# Designing an antibody Fv against vitellogenin-1

Target, from Caenorhabditis elegans vitellogenin-1 (vit-1): SVCKVQKNQIRTFDDVLYNTPLTTCYSLIAKDCSEEPTFAVLSKKTEKNSEEMIIKVIRGEQEIVAQLQNEEIRVKVDGKKILSEDYSAHQIERLGESDIVIELPEGEVRFDGYTIKTQLPSYSRKNQLCGLCGNNDDESTNEFYTSDNTETKDIEEFHRSYLLKNEECE

Starting heavy and light chains, each numbered sequentially: VH: EVQLVQSGAEVKKPGSSVKVSCKASGGTFSSYAISWVRQAPGQGLEWMGVIIPIFGKTRYAQKFQGRVTITADESTSTAYMELSSLRSEDTAVYYCARGPSYKTTFDYWGQGTLVTVSS VL: NFMLTQPHSVSESPGKTVTISCTRSSGSIASNFVQWYQQRPGSAPTTVIYEDYQRPSGVPDRFSGSIDSSSNSASLTISGLKTEDEADYYCQSYDSSNHYWVFGGGTKLTVL

Co-folded model of the target and the binder:
């Protein structure tokens, strides 16, 4: 299953397409919401009217932040800038000048500054995923569960429940 | 600007518990690590534990395991540290501090909360 | 477990340069980033160096950090000392084996 975020749209793990007005505040894209979480993927826009994003991946005890700067992907692992020759030591692969893959416990995230693709096996984490990418349950009709696990038909309520608001973003 | 604002000073008796709050403003809360550090009078800094609120994972220094509970409320951008079975040697200033992960720097500190444990 | 050992106190005259050492007892000082915090009397600590040698915005460039692998130590150097630099200074690093933060014992800097 693949979830794709680009151009203010999300195509979920269950192949539901909808518009998401990502902001300069981080939103939860996909998270292992089991009793022992192993990863989280978050994203925000670099600027209010930009399609360019910053991605944050929490993987176990590591934090990986990536963004496009001057046409190159810049990666920080636990706050330390990592050069491309060191990516493999951190389970990160450079596919091109501005294109990377970050390994997850049972999948991967591909990011190029404008598109986030989160890929997970279709057989894993059934009903244990949460976030804007949905729960990966093979049913398109129950995709919109808020962060408190309440089903909604209101896409704006769904988006708001995964938005990490603070005073410095909008 | 990021600010961490802590609850006020407390006076407690031995055997009781204290819960100190740390409210974050002016920055992202849920995806950053919030640590608690204490400083007894005239002493150095001692790390107590950490939480990353969105991940819900905590880690405690072995010395405090079983007596400390660190929690977070994402809706109010507030972290809490509760220390139980207080003793006189727990008299200290308790600080919260924020960092990007468990393993990196603290980039912002709270103002500190004095907890006095006396009979 | 490792410890970070700092001198208990250092002193130096205004305008001069002082260096505060932070020696790691076991394992390499280079294994994890070293941070330095300044704490003035009655105040919360503030970060003056992070990631071995980086300065936060607003910290003057007369503060610098360094790592010396041969002595297994980190150092905070303050040049052009001013009376407002009088404070306690703590180094800090992460213990990957025990999964917790280690602070040095602190150094009282007196500017005479």
């Amino acid at each position: 299953s693949v979830c794709k975020v680009q151009k203010n749209q999300i195509r979920t793990f269950d192949d539901v397409l909808y518009n998401t007005p990502l902001t300069t505040c981080y939103s939860l894209i996909a998270k292992d919401c089991s009793e022992e979480p192993t990863f989280a993927v978050l994203s925000k826009k670099t600027e209010k009217n930009s399609e360019e994003m910053i991605i944050k991946v929490i993987r176990g005890e590591q934090e990986i932040v990536a963004q496009l700067q001057n046409e190159e992907i810049r990666v920080k692992v636990d706050g330390k800038k990592i050069l491309s020759e060191d990516y493999s030591a951190h389970q990160i692969e450079r596919l091109g000048e501005s294109d990377i893959v970050i390994e997850l416990p049972e999948g991967e995230v591909r990011f190029d500054g404008y598109t986030i693709k989160t890929q997970l096996p279709s057989y894993s984490r059934k009903n244990q995923l949460c976030g804007l990418c949905g729960n990966n349950d093979d049913e398109s009709t129950n995709e919109f569960y808020t962060s408190d696990n309440t089903e909604t038909k209101d896409i704006e309520e769904f988006h708001r429940s995964y938005l990490l608001k603070n005073e410095e973003c909008e | 600007e990021v600010q961490l604002v802590q609850s006020g000073a407390e006076v407690k008796k031995p055997g009781s518990s204290v819960k100190v709050s740390c409210k974050a403003s002016g920055g992202t809360f849920s995806s950053y690590a919030i640590s608690w550090v204490r400083q007894a009078p005239g002493q150095g800094l001692e790390w107590m534990g950490v939480i990353i609120p969105i991940f819900g994972k905590t880690r405690y220094a072995q010395k405090f395991q079983g007596r400390v509970t660190i929690t977070a409320d994402e809706s109010t951008s507030t972290a809490y540290m509760e220390l139980s079975s207080l003793r006189s040697e727990d008299t200290a200033v308790y600080y919260c501090a924020r960092g990007p992960s468990y393993k990196t720097t603290f980039d912002y500190w709270g103002q500190g909360t004095l907890v006095t444990v006396s009979s | 477990n490792f410890m970070l050992t700092q001198p208990h106190s250092v002193s130096e005259s205004p305008g001069k340069t002082v260096t505060i050492s932070c020696t790691r007892s076991s394992g390499s000082i280079a294994s994890n980033f070293v941070q330095w915090y300044q704490q003035r009397p009655g105040s919360a600590p503030t970060t003056v160096i992070y990631e071995d040698y980086q300065r936060p915005s607003g910290v003057p460039d007369r503060f610098s950090g360094s790592i010396d692998s041969s002595s297994n130590s980190a150092s905070l150097t303050i040049s052009g000392l001013k009376t407002e630099d009088e404070a306690d200074y703590y180094c800090q690093s992460y213990d990957s084996s025990n999964h917790y933060w280690v602070f040095g014992g602190g150094t009282k800097l007196t500017v005479l």

All structures and binding effects here are model predictions, and experiments might show something different.

## Heavy CDR-H1 and the neighboring loops

The first variant combines heavy T28I+S31T+T58A+R59N+K103R, spanning all three heavy-chain loops. The starting design has no reliable placement on the target, so the old residues have no contacts to assign. The variant's predicted grip is no tighter or looser than before, and its placement is still uncertain. It is nevertheless carried forward as the running best.

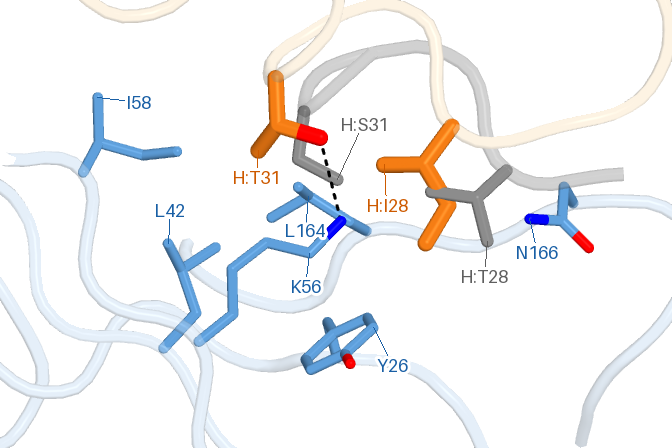
Heavy S31T+T28I with target Y26, I58, L164 and N166, showing old side chains in gray, new ones in orange and target residues in blue. Dashes in these pictures mark polar contacts in a single prediction; some don't hold up in repeat predictions, and the text doesn't count them.

Heavy I28T+T31N+P100V makes CDR-H1 more polar and removes a proline from CDR-H3, at positions with no established partners. In the model, the binder bearing these changes performs as poorly as the running best. Removing proline can free a loop's backbone, but no dependable binding mode emerges, and the variant is dropped.

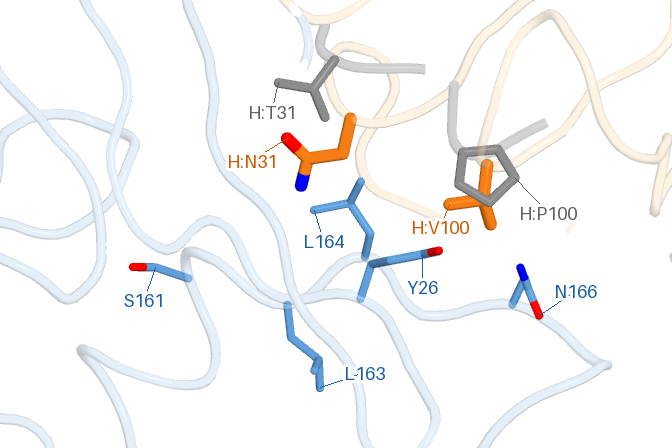
Heavy T31N+P100V near target Y26, L164 and N166, with the old binder laid onto the new pose.

Heavy T31Y+F55I adds an aromatic ring to CDR-H1 and takes one from CDR-H2, again replacing residues whose contacts are unknown. The computed affinity equals that of the running best. The Fv still has no clear position on the target, and neither change is kept.

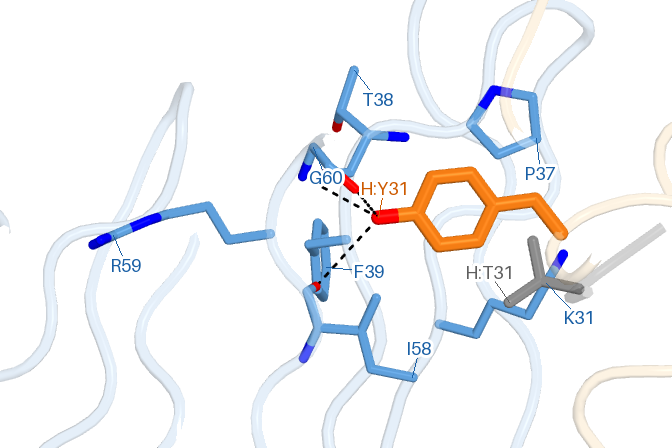
Heavy T31Y near target P37, F39 and I58, with the old binder laid onto the new pose.

Heavy I28T+S30R+T31N gives CDR-H1 a polar, positively charged face in place of residues with no known partners. The predicted grip is as poor as before. With no trustworthy complex to interpret, the result says little about the added charge, and the running best stays.

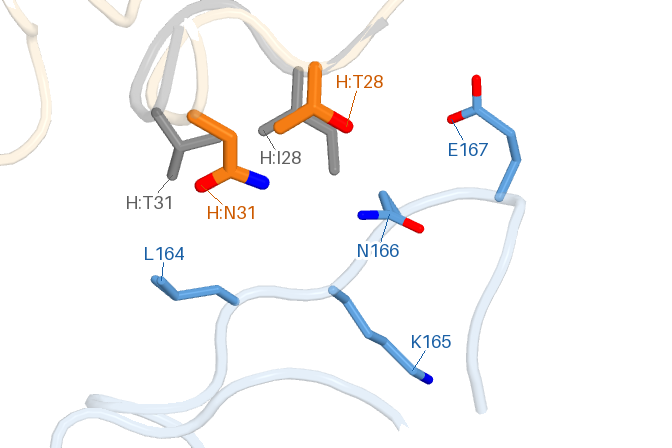
Heavy T31N+I28T near target L164, N166 and E167, with the old binder laid onto the new pose.

Heavy I28T+T31Y+S101G pairs a tyrosine in CDR-H1 with a flexible glycine in CDR-H3. The outgoing residues have no assignable contacts. The binder bearing this set is predicted to perform like the running best. Its placement remains unresolved, and it is set aside.

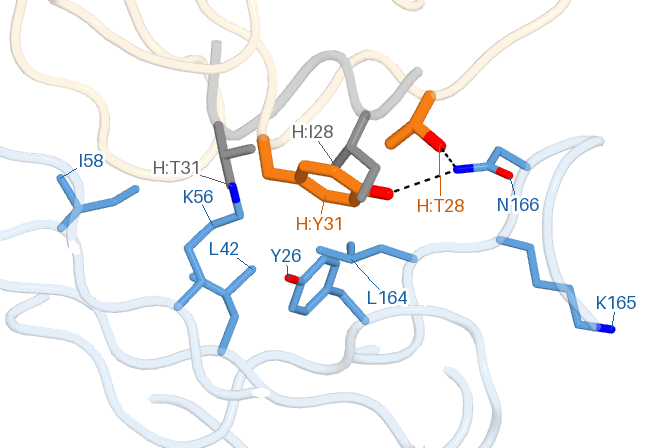
Heavy T31Y+I28T with target Y26, L42, L164 and N166.

Heavy I28T+T31I+Y32H shifts the isoleucine from position 28 to 31 and puts a smaller ring at 32, all positions without defined partners so far. The modelled affinity far exceeds that of the running best, and this variant takes its place.

The Fv now has a defined position. Heavy T28 rests against target L164 and hydrogen-bonds to target N166, heavy I31 lies against target Y26, and heavy H32 makes no lasting contact. An isoleucine meeting an aromatic ring plausibly provides a hydrophobic foothold. Heavy T28 was not enough in earlier designs, but this variant cannot separate the contributions of its changes.

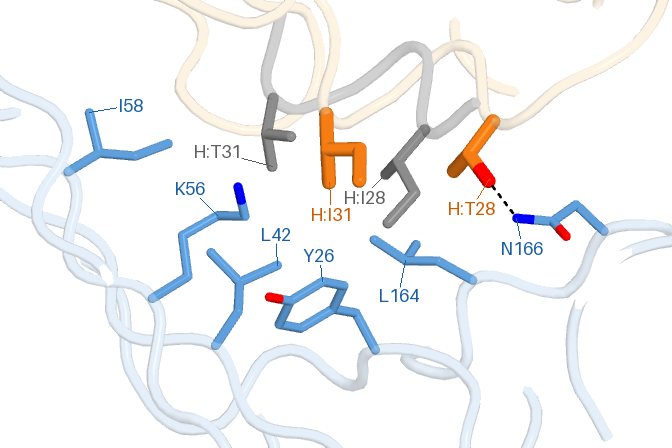
Heavy T31I+I28T with target Y26, I58, L164 and N166.

## The surface around target L164, I58 and E63

Heavy S30I+I31D+H32Y replaces the serine touching target L164, the isoleucine on target Y26 and a histidine with no regular partner. The variant's predicted grip is far looser than before, and it is discarded. The defined binding mode disappears. Burying an aspartate where a hydrophobic side chain sat could be costly, although the other changes may be responsible too.

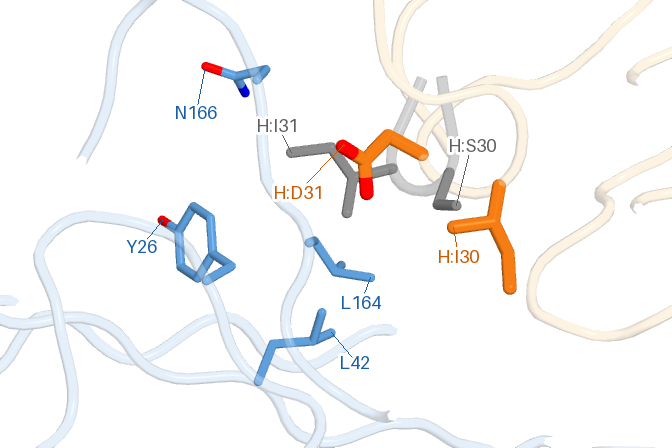
Heavy I31D+S30I with target Y26, L42, L164 and N166.

The next variant joins heavy I52R+S101N with light H99R+Y100G. Beforehand, heavy I52 touches target I58, heavy S101 touches target E63, light H99 hydrogen-bonds to target E61, and light Y100 has no stable contact. In the prediction, this binder underperforms the running best by a wide margin and is not kept. It no longer settles on the target. Arginines might seem suited to the nearby glutamates, but disturbing several contacts at once may outweigh that attraction.

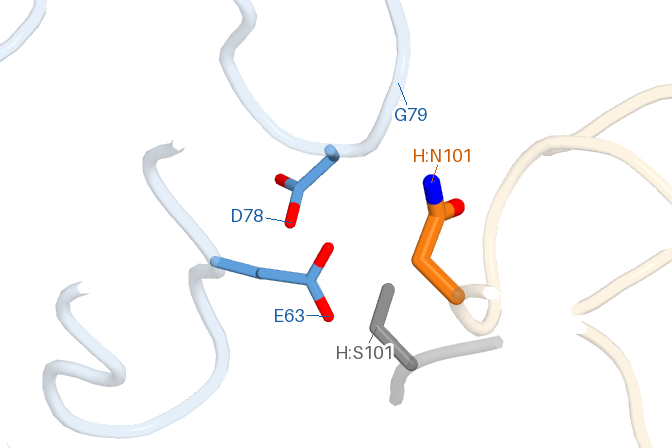
Heavy S101N with target E63, D78 and G79.

Heavy I52R + light F33Y changes the isoleucine on target I58 and a phenylalanine that only grazes target K80. The expected affinity trails far behind that of the running best, which stays. Again there is no reliable placement. Heavy I52R is shared with the previous variant, suggesting that arginine fits poorly in this version of the interface, though it is not tested alone.

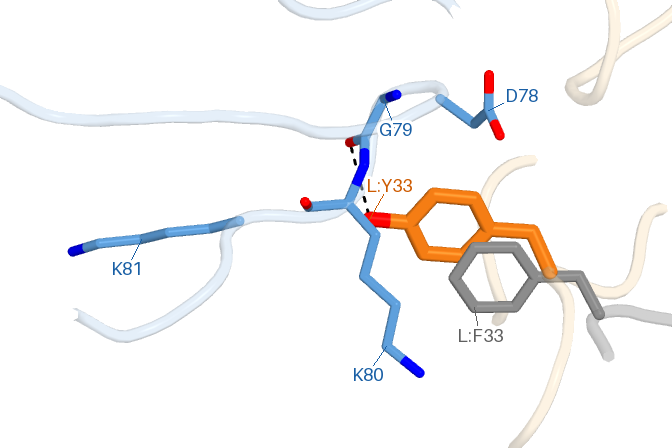
Light F33Y with target D78, G79, K80 and K81.

Heavy S30I, on its own, enlarges the serine that sits against target L164. The modelled grip is much looser than before, and the change is rejected. This single change is enough to erase the defined binding mode. Although isoleucine beside leucine looks like a good hydrophobic match, a bulky, branched side chain may crowd the site or distort the loop. It could also account for the result with heavy S30I+I31D+H32Y.

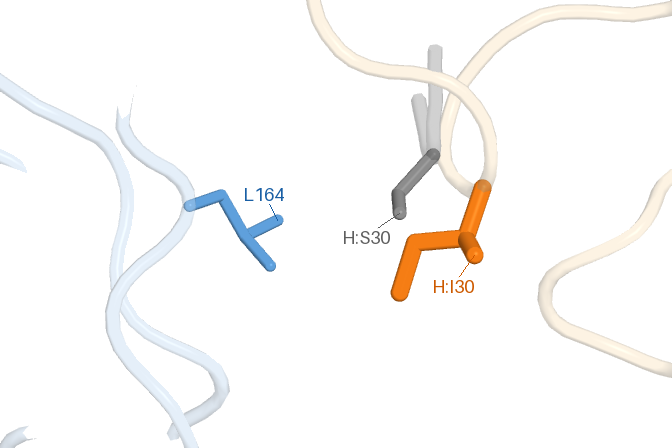
Heavy S30I with target L164.

Heavy T28Y+I52R+G99S+S101N alters all three heavy loops. Heavy T28 contacts target L164 and N166, heavy I52 meets target I58, heavy S101 meets target E63, and heavy G99 has no consistent partner. The binder bearing these changes is predicted to outperform the running best, and replaces it.

Heavy Y28 lies against target Y26, L164 and N166 and hydrogen-bonds to the backbone of that Y26. Heavy R52 keeps contact with target I58, heavy N101 hydrogen-bonds to target D78, and heavy S99 remains unengaged. Heavy I31 moves from target Y26 to target L42, K56 and I58. Meanwhile, heavy I54 leaves target L28, and heavy F55 loses its backbone hydrogen bond to target K31.

The broad tyrosine ring and the longer reach of asparagine may explain the gain, but no change is isolated. Heavy R52 and N101 both appeared in a much poorer variant, so their effect seems to depend on context. The shifted fit may make room for the arginine.

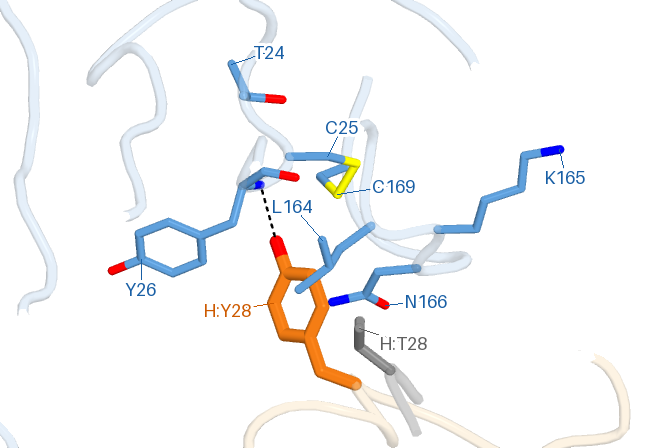
Heavy T28Y with target Y26, L164, N166 and C169.

## The target loop at D78 and K80

Light N32D+F33Y changes an asparagine with no steady partner and the phenylalanine that brushes target K80. The predicted affinity roughly equals that of the running best, so the pair is not retained. Light Y33 hydrogen-bonds to target K80, light D32 finds no partner, and heavy R52 gains a salt bridge to target E63. These polar contacts may do little more than repay the cost of displacing water.

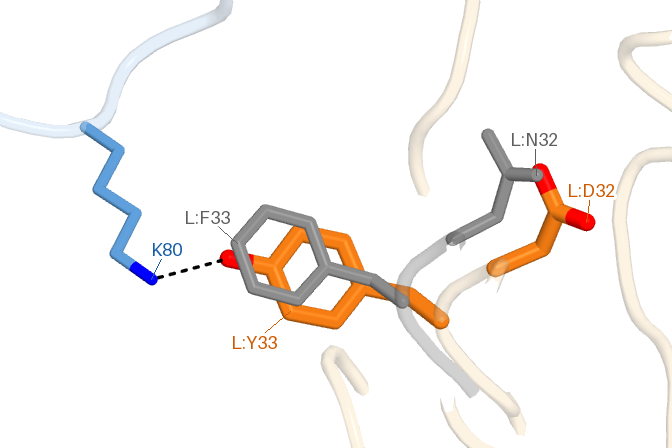
Light F33Y+N32D with target K80.

Heavy T104I removes the hydroxyl from a residue in glancing contact with target D78. The computed grip is about as tight as before, and the threonine stays. Heavy I104 has no persistent contact. Heavy R52 trades target I58 for a salt bridge to target E61 and a hydrogen bond to the target G60 backbone, while heavy I31 loses target L42 and heavy Y102 loses target E61. The gains and losses may cancel.

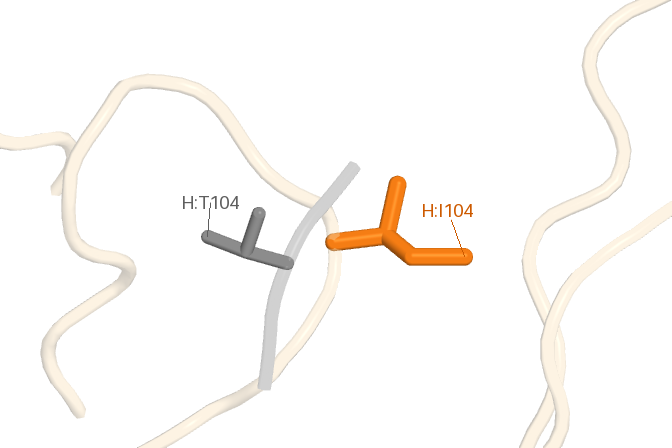
Heavy T104I, with the old binder laid onto the new pose and no target residue close enough to draw.

## CDR-L3 and the end of CDR-H1

Heavy H32Y restores the original tyrosine where histidine makes no sustained contact. In the model, this binder outperforms the running best, and the change is carried forward. The tyrosine does not engage the target either, but the backbone of heavy G26 gains a hydrogen bond to target E167. The larger ring may help by supporting the shape of CDR-H1. This also suggests that histidine was not the source of the earlier large gain.

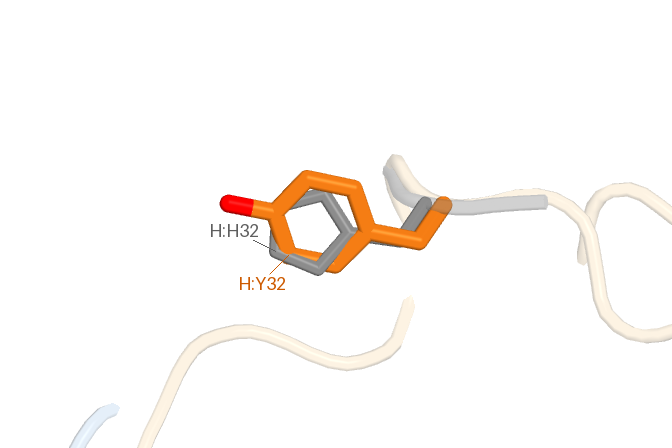
Heavy H32Y, with no target residue close enough to draw.

Light Y94H replaces a tyrosine that lies against target E61 and hydrogen-bonds to it. The predicted affinity trails that of the running best, so the tyrosine is kept. Histidine scarcely reaches the glutamate, probably because it is too short to stand in for the tyrosine hydroxyl. The bond from heavy G26 to target E167 also disappears, as does a salt bridge between light E51 and target K80.

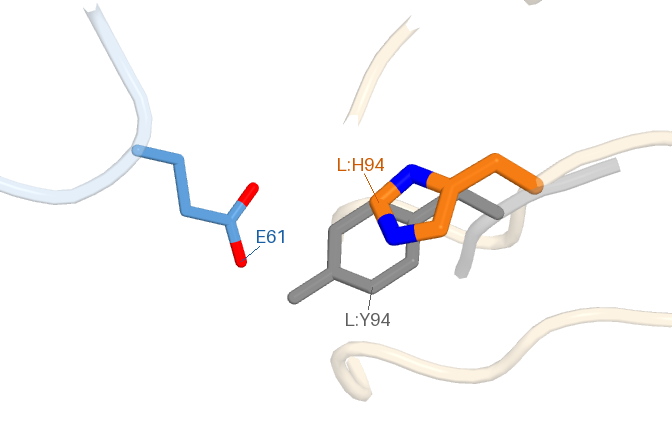
Light Y94H with target E61.

Light N98L puts a hydrophobic side chain in place of an asparagine with no regular target contact. The expected grip is not appreciably tighter or looser than before, and the change is left out. Leucine finds no partner either. The heavy G26 and light E51 contacts vanish here too, at no evident cost, which points to target E61 as the important loss in light Y94H.

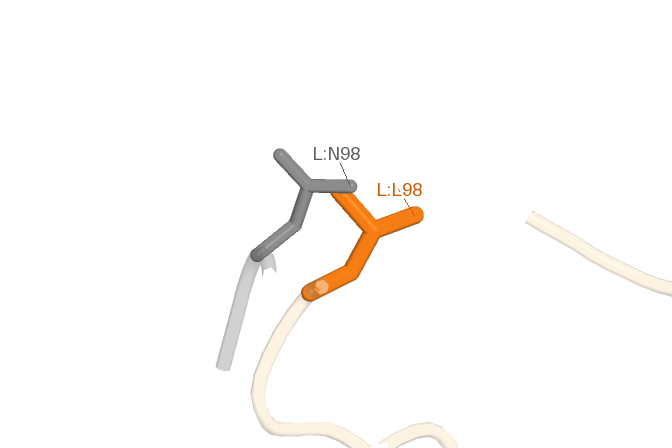
Light N98L, with no target residue near enough to show.

Light Y100G removes a large CDR-L3 side chain that has no stable hold on the target. The binder bearing it is predicted to outperform the running best and becomes the new one. Glycine adds no contact, so the contacts do not explain the gain, though relief of crowding in the loop is possible. When this change appeared earlier, its companions or the different background probably hid any benefit.

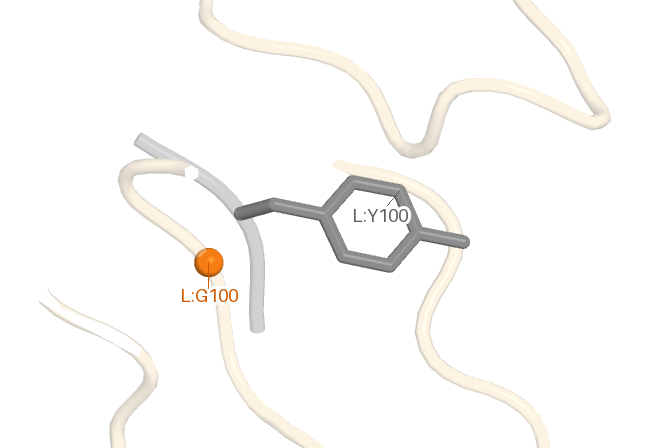
Light Y100G, with no target residue close enough to draw.

Heavy A33V adds bulk to an alanine with no lasting target contact. The computed affinity exceeds that of the running best, and the change is kept. Valine has no steady partner itself, but heavy S30 regains target L164 and heavy R52 forms a salt bridge to target E63, while heavy I31 loses target L42. The effect is probably indirect, through firmer packing among the heavy-chain loops.

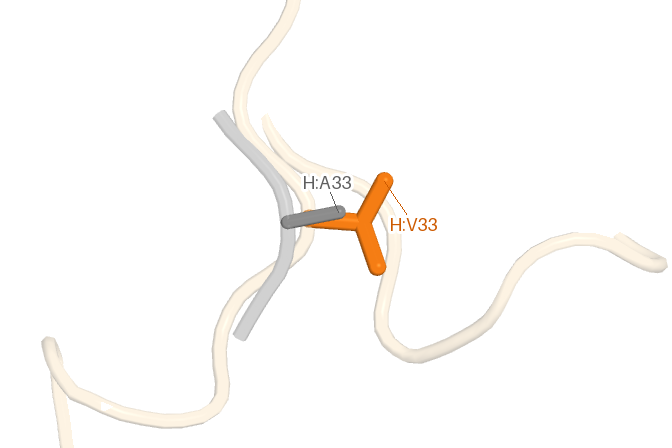
Heavy A33V, with no target residue near enough to show.

## The whole interface

The overall best design carries heavy T28Y+S31I+A33V+I52R+T58A+R59N+G99S+S101N+K103R and light Y100G. It is predicted to bind far better than the starting design, and its interface is modelled with confidence.

Final sequences: VH: EVQLVQSGAEVKKPGSSVKVSCKASGGYFSIYVISWVRQAPGQGLEWMGVIRPIFGKANYAQKFQGRVTITADESTSTAYMELSSLRSEDTAVYYCARSPNYRTTFDYWGQGTLVTVSS VL: NFMLTQPHSVSESPGKTVTISCTRSSGSIASNFVQWYQQRPGSAPTTVIYEDYQRPSGVPDRFSGSIDSSSNSASLTISGLKTEDEADYYCQSYDSSNHGWVFGGGTKLTVL

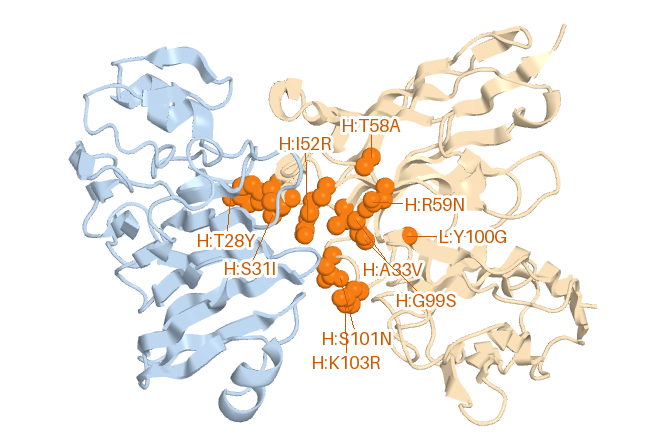
The whole final complex, with the target in pale blue, the binder in pale orange and side chains that differ from the start as orange spheres.

In CDR-H1, the predictions favor a ring that can also hydrogen-bond at heavy 28, where tyrosine lies among target Y26, L164, N166 and C169. They favor a small serine at heavy 30 beside target L164, and a hydrophobic isoleucine at heavy 31 against target K56 and I58. Heavy I54 extends this nonpolar surface to target L42, and heavy F55 covers target P37, F39, A40 and I58.

The target's acidic residues are met by positive charges and hydrogen-bond donors. Heavy R52 pairs with target E63 while touching target I58, heavy K57 pairs with target E36, and heavy N101 and R103 meet target D78. Light Y94, light H99 and heavy Y102 surround target E61. Among all these contact residues, only heavy S30 and light Y94 are supported by single changes. Away from direct contact, single changes favor tyrosine at heavy 32, valine at heavy 33 and glycine at light 100, probably for loop shape.

The predictions argue against a bulky isoleucine at heavy 30 and a shorter ring at light 94. They also call for caution with arginine at heavy 52, which is accommodated only once heavy Y28, S99 and N101 are all present. Extra hydrophobicity at heavy 104 or light 98, and extra polar groups near target K80, bring no predicted gain.